Mutations in a nanobody directed at a Rap1a/Tai family immunity protein

The target is a Rap1a/Tai family immunity protein from Nitrobacteraceae, possibly a single domain of it.

Target sequence: MSEESARAFLQGYCAGLVVGLRYMYDDACVPDGATPNQVLRVVVQYIDSRPARLHEDFRILALEAMKQSWPCNR

Starting nanobody: QVQLVESGGGSVQPGESLRLSCQASGRNSYPDIVAWYRQAPGKQRELVARIAGRLLIDYGDSAWGRFTISRDNTRNTVYLQMTSLNVEDTAVYYCNGRVLPTPGTPESSSYWGRGTQVTVSS

Backbone model:
Amino acid sequence: MSEESARAFLQGYCAGLVVGLRYMYDDACVPDGATPNQVLRVVVQYIDSRPARLHEDFRILALEAMKQSWPCNR
Amino acid sequence: QVQLVESGGGSVQPGESLRLSCQASGRNSYPDIVAWYRQAPGKQRELVARIAGRLLIDYGDSAWGRFTISRDNTRNTVYLQMTSLNVEDTAVYYCNGRVLPTPGTPESSSYWGRGTQVTVSS
Repeated sequence: MSEESARAFLQGYCAGLVVGLRYMYDDACVPDGATPNQVLRVVVQYIDSRPARLHEDFRILALEAMKQSWPCNR
Repeated sequence: QVQLVESGGGSVQPGESLRLSCQASGRNSYPDIVAWYRQAPGKQRELVARIAGRLLIDYGDSAWGRFTISRDNTRNTVYLQMTSLNVEDTAVYYCNGRVLPTPGTPESSSYWGRGTQVTVSS
């Protein structure tokens, strides 16, 4: 598998995971107009800015990112 | 502060079922992620099941196929339905709640209940 094919595959995998987590996690209020790529960019920025936490579960870090960017009023 | 209270533990015979409850309380601060752990004497605490949000569920190896974690619609109570219990399931079961950070609460917080004893013996 070429490096470009591997990178494209991993980016698609991460976007798919974020879309799935958005459906599964109902404690964040992601706007209806937010695209999967927008949500992915928010998640990636959150994780990349916290290198000391890269060993933690990506799914949990992604939920944190979404809750931080789009908290629900409760 | 979040307070977690486990209930539903007790003594049963092999093959029977129990349902554990973890009720969370606290002003405007209830867990985003709730998990059941267990610890038998002389063993390390191990994950039994975890639920986040609507459907993000993980099961530990010991629970696969026999236990079901679920959350009340109000999100204040999480259940662990245990079926086909055997003597190896004898342990203290602990509820753990984790509150994820928000702009107003930047650090993740984790809370443990006191535990509820489950004893399976013939």

The site combines hydrophobic target residues (Leu21, Met24, Ile60, Leu63) with charged helical residues (Arg59, Glu64, Lys67) and a loop bearing Tyr25, Asp26 and Asp27. Numbering is sequential along each chain and follows no antibody scheme. All structures and effects on binding described here are inferred by computation, and none is measured. Each trial mutates the reference, the best nanobody so far, and is compared with it.

Trial 1. Threonine 102 to phenylalanine and proline 103 to phenylalanine, both in CDR3, are expected to give a weaker binder. Thr102 originally rests against target Lys67, and Pro103 against target Gln68 and Pro71. The variant cannot be placed reliably, perhaps because two aromatic rings crowd this edge.

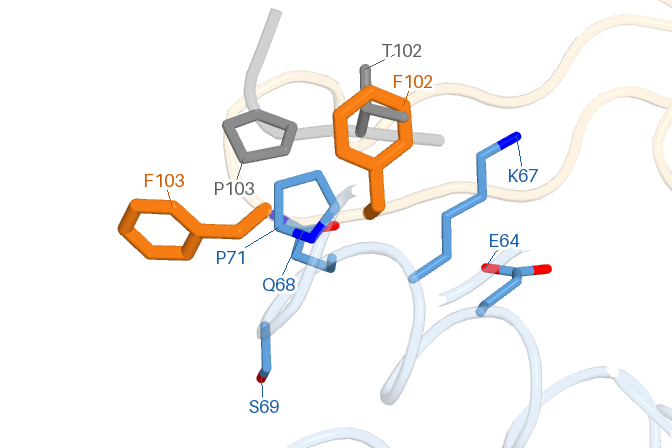
Thr102 and Pro103 to Phe, overlaid on the reference pose near Lys67, Gln68 and Pro71, with old side chains gray, new ones orange and target residues blue. Throughout, dashed lines are the polar contacts of just the one model drawn; some don't hold up in repeat predictions, and the text doesn't count them.

Trial 2. With proline 101 to isoleucine and proline 103 to leucine, weaker binding is expected. These prolines meet target Glu64, Gln68 and Pro71, and may stiffen CDR3. No dependable pose emerges without them.

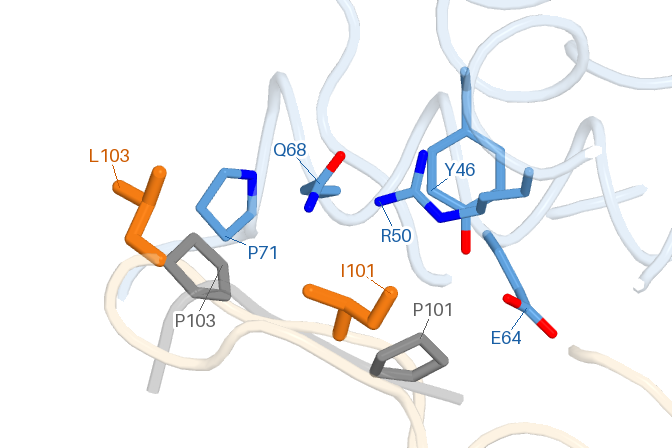
Pro101 to Ile and Pro103 to Leu near target Glu64, Gln68 and Pro71.

Trial 3. Tyrosine 30 to arginine in CDR1, with serine 109 to glycine in CDR3, leaves expected binding about the same. Tyr30 only grazes target Arg74, whereas Arg30 pairs with target Asp27 but approaches Arg74's like charge. Position 109 makes no lasting contact either way. CDR2 gains a salt bridge and loses backbone hydrogen bonds, so the changes may cancel. The reference stays.

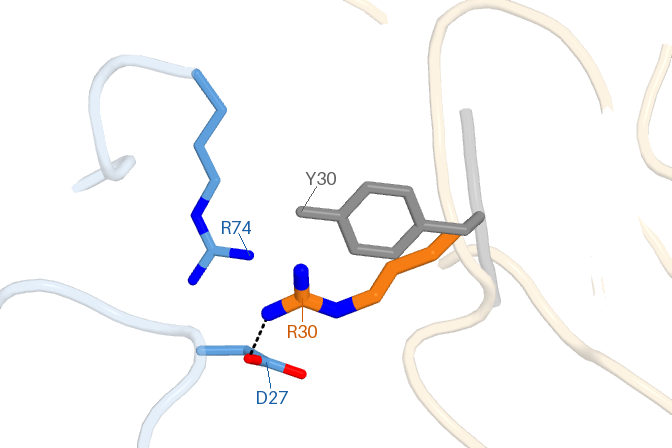
Tyr30 to Arg beside target Asp27 and Arg74.

Trial 4. Arginine 54 to tyrosine, alone in CDR2, is expected to make a weaker binder. Arg54 hydrogen-bonds to the target backbone at Tyr23 and Met24, while the variant's placement is uncertain. A flexible, positive side chain probably suits the neighboring acidic loop better than a ring.

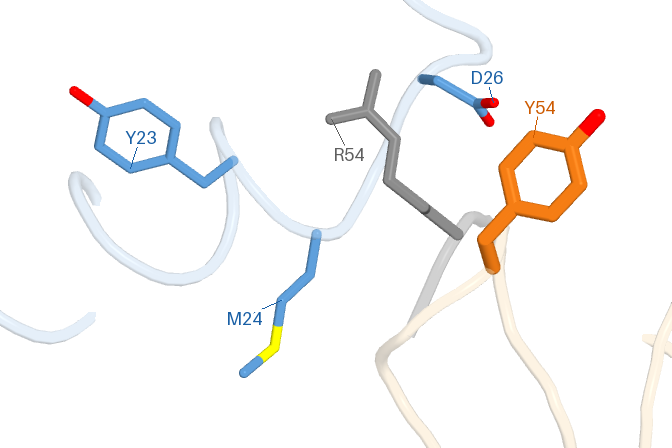
Arg54 to Tyr, overlaid on the reference pose near target Tyr23, Met24 and Asp26.

Trial 5. Leucine 56 to isoleucine in CDR2 accompanies proline 103 to phenylalanine, and a weaker binder is expected. Leu56 lies against target Met24 and Arg59, and Pro103 against target Gln68 and Pro71. With no trustworthy pose for the variant, the cause remains open, although Phe103 recurs from trial 1.

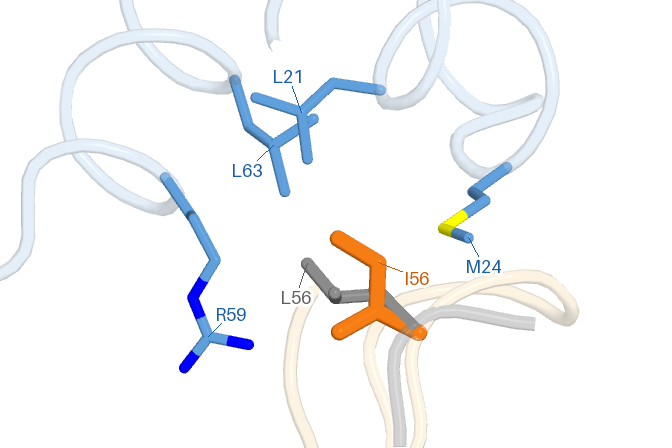
Leu56 to Ile, overlaid on the reference pose near target Met24 and Arg59.

Trial 6. Arginine 54 to valine plus proline 101 to leucine is expected to weaken binding. The original residues contact the target backbone and target Glu64, respectively; their replacements yield no clear binding mode. Either mutation could be responsible.

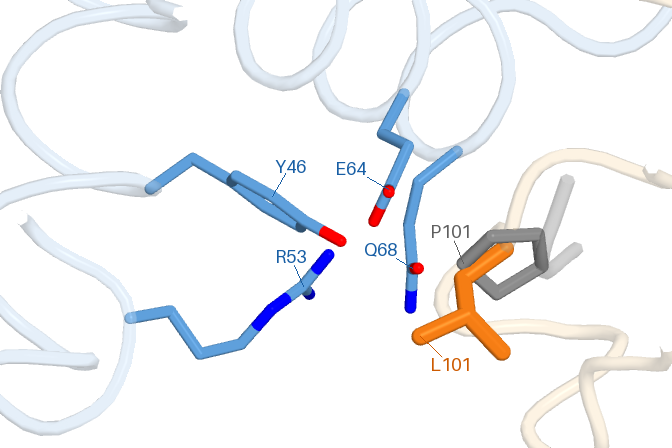
Pro101 to Leu, overlaid on the reference pose near target Arg53 and Glu64.

Trial 7. Leucine 55 to isoleucine and leucine 56 to valine are expected to give a comparable binder. Ile55 extends packing from target Met24 to Leu21 and Leu63 but loses a backbone hydrogen bond, while the shorter Val56 leaves Met24 and merely brushes target Arg59. Hydrophobic contact seems to be redistributed, and the reference stays.

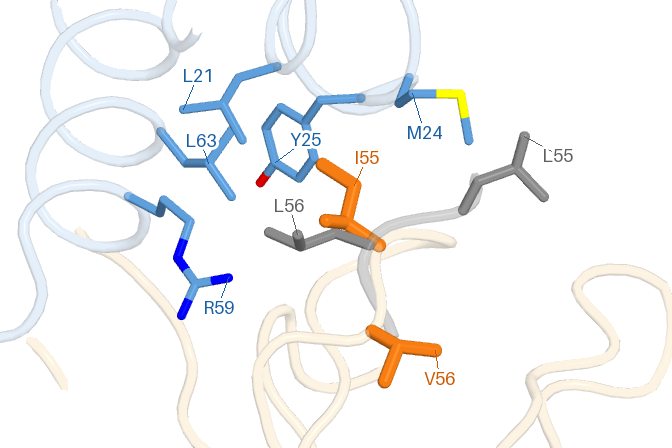
Leu55 to Ile and Leu56 to Val near target Leu21, Met24, Arg59 and Leu63.

Trial 8. Combining alanine 52 to leucine in CDR2 with leucine 100 to aspartate in CDR3 is expected to produce a weaker binder. Ala52 skims target Met24 and Leu63, and Leu100 packs against target Leu63 and Glu64. The variant has no reliable pose. Aspartate plausibly brings negative charge too near Glu64, though Leu52 may also contribute.

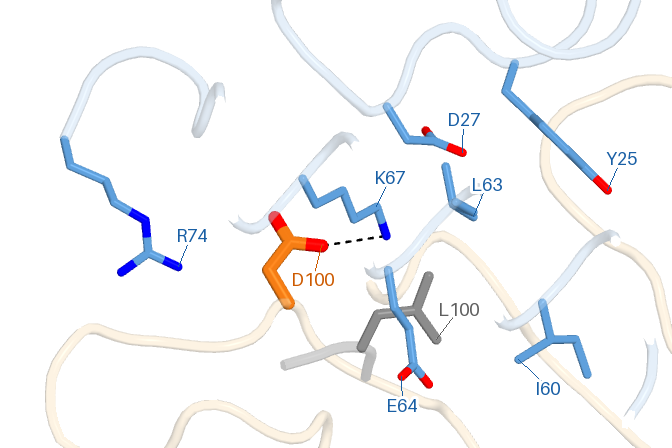
Leu100 to Asp near target Leu63, Glu64 and Lys67.

Trial 9. For alanine 52 to valine with glycine 53 to threonine, the expectation is a weaker binder. Both small residues lightly touch target Met24, and Gly53 also skirts target Tyr25 and Asp26. The variant is not placed with confidence; branched side chains may lack room here.

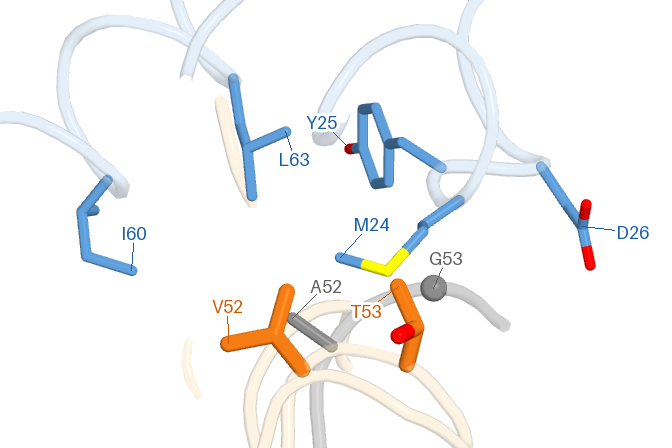
Ala52 to Val and Gly53 to Thr near target Met24, Tyr25 and Asp26.

Trial 10. Leucine 55 to tyrosine and leucine 100 to phenylalanine are together expected to give a stronger binder. Position 55 trades its contacts with target Met24 for packing on Asp26. Phe100 retains target Leu63 and Glu64 and adds Lys67, plausibly covering more of the helix. Nanobody Arg54 gains a salt bridge and a backbone hydrogen bond to target Asp26, although some polar contacts disappear, including nanobody Arg50's bridge to target Asp57. Both mutations enter the reference, their separate contributions unknown.

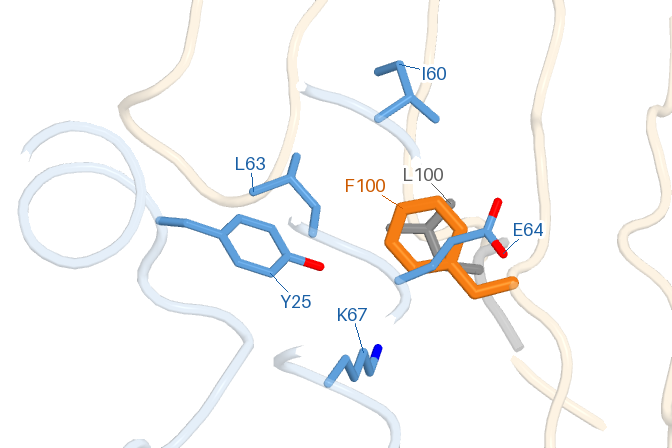
Leu100 to Phe near target Leu63, Glu64 and Lys67.

Trial 11. With arginine 50 to lysine in CDR2, a stronger binder is expected. Both residues sit near the like charge of target Arg59, and nanobody Ala52 loses its packing on target Tyr25, so the contacts do not explain the gain. Lys50 is carried forward.

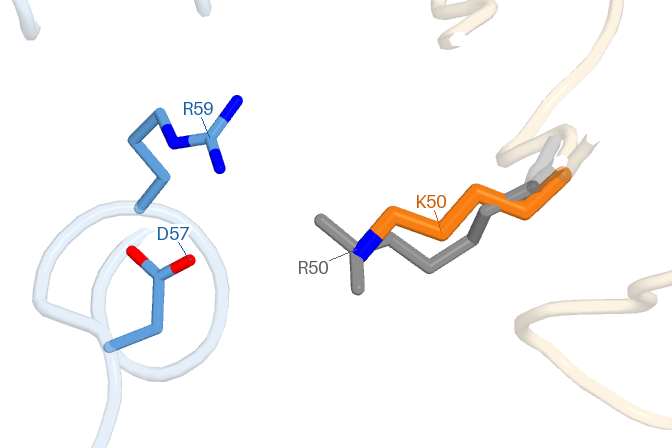
Arg50 to Lys beside target Asp57 and Arg59.

Trial 12. Proline 101 to leucine, now on its own, is expected to yield a weaker binder. Proline packs against target Glu64, whereas leucine holds no stable contact. As trials 2 and 6 also suggest, the ring may keep CDR3 shaped against the helix.

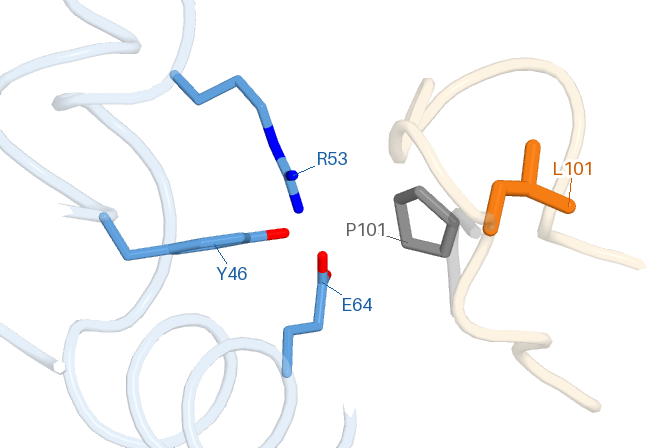
Pro101 to Leu near target Tyr46, Arg53 and Glu64.

Trial 13. Glycine 53 to glutamate with tyrosine 55 to tryptophan is expected to be a much weaker binder. Trp55 leaves target Asp26 for Leu21, Met24, Tyr25 and Leu63. Glu53 packs on target Tyr25 but puts negative charge beside Asp26 and Asp27, which glycine only skirts, and nanobody Arg54 loses its bonds to Asp26. Repulsion may outweigh the added packing.

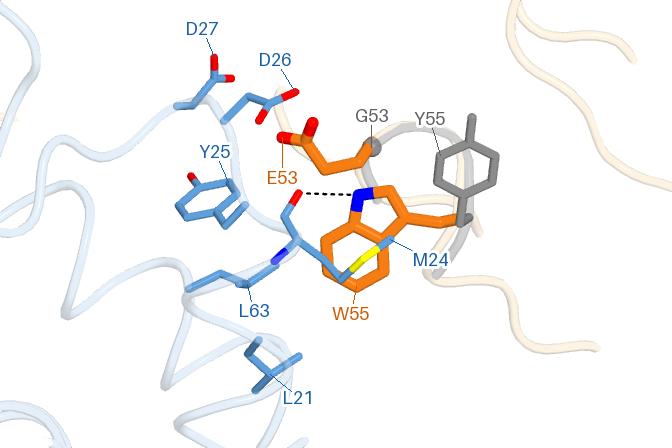
Gly53 to Glu and Tyr55 to Trp near target Met24, Tyr25, Asp26 and Asp27, with the reference overlaid on the new pose.

Trial 14. Leucine 56 to tryptophan and, in CDR3, arginine 98 to tyrosine are expected to make a stronger binder. Trp56 keeps target Leu21, Met24 and Leu63 and exchanges Tyr25 for Arg59 and Ile60, probably filling the hydrophobic patch more fully. Tyr98 gives up salt bridges to target Glu56 and Glu64, but replaces a like-charge encounter with target Arg53 by a hydrogen bond. Either may account for the gain, and both join the reference.

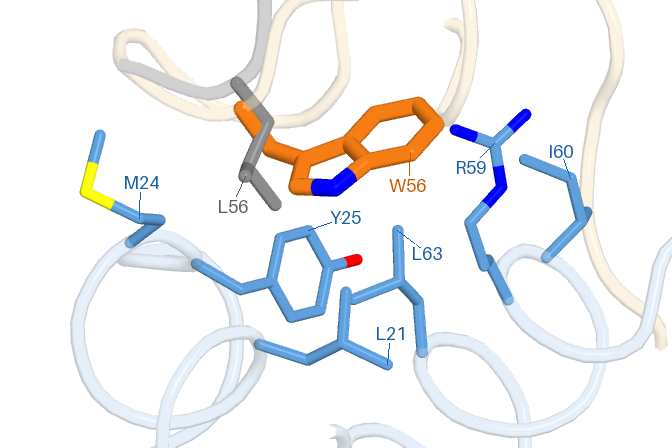
Leu56 to Trp near target Leu21, Met24, Arg59, Ile60 and Leu63.

Trial 15. Aspartate 58 to glutamate in CDR2, with phenylalanine 100 to leucine, is expected to weaken binding greatly. Glu58 preserves the salt bridge to target Arg59 but comes close to negative target Asp57. Leu100 touches the same residues as Phe100, presumably with less surface. The contacts only partly explain so large a loss.

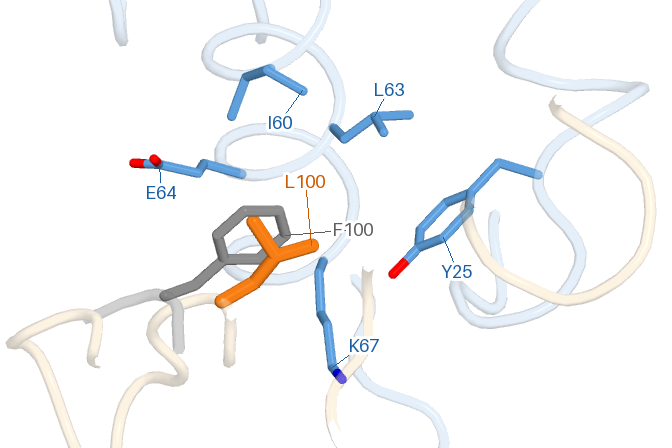
Phe100 to Leu near target Leu63, Glu64 and Lys67.

Trial 16. From glycine 53 to threonine and aspartate 58 to serine, a far weaker binder is expected. No reliable pose is found. Serine cannot form aspartate's salt bridge to target Arg59, and threonine may crowd the target loop that glycine skims.

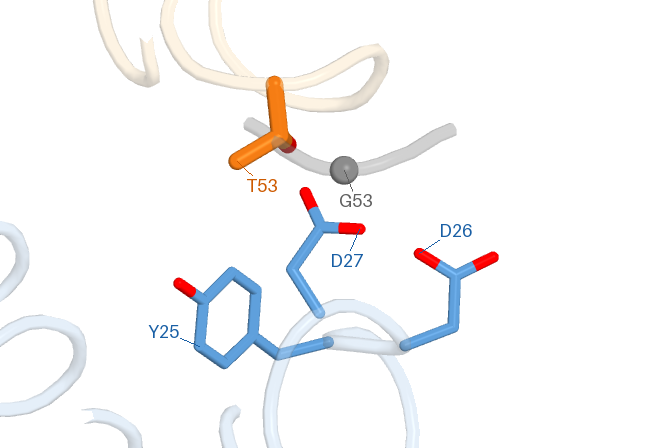
Gly53 to Thr beside target Tyr25, Asp26 and Asp27.

The best design is that of trial 14, carrying Lys50, Tyr55, Trp56, Tyr98 and Phe100. It is expected to be a much stronger binder than the starting nanobody, with moderate confidence in its modelled interface.

Final nanobody: QVQLVESGGGSVQPGESLRLSCQASGRNSYPDIVAWYRQAPGKQRELVAKIAGRYWIDYGDSAWGRFTISRDNTRNTVYLQMTSLNVEDTAVYYCNGYVFPTPGTPESSSYWGRGTQVTVSS

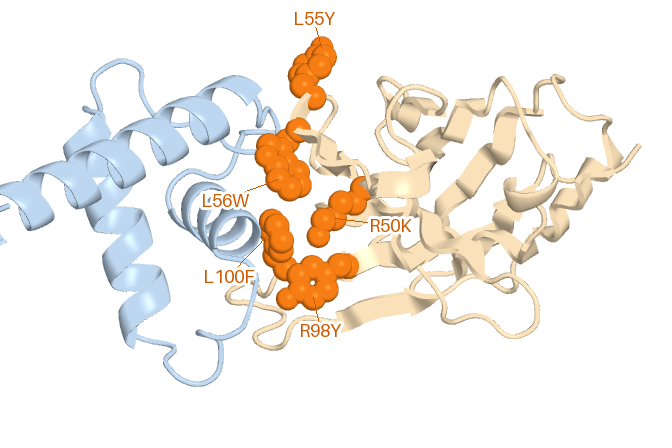
The final complex, with the target pale blue, the nanobody pale orange and mutated side chains as orange spheres.

The predictions favor aromatic packing flanked by complementary charges. Nanobody Trp56 covers the target's hydrophobic patch, Phe100 lies along target Leu63, Glu64 and Lys67, Tyr55 meets target Met24 and Asp26, and Tyr98 hydrogen-bonds to target Arg53, though these mutations arrive in pairs. Nanobody Arg54 and framework Arg75 supply positive charge to the acidic loop, while nanobody Asp58 and Asp32 pair with target Arg59 and Lys67. Single mutations support lysine at 50, arginine at 54 and proline at 101. On the less direct evidence of paired mutations, the predictions disfavor enlarging Ala52 or Gly53, replacing Asp58 or Pro103, and placing acidic side chains at 53 or 100, beside the target's own carboxylates.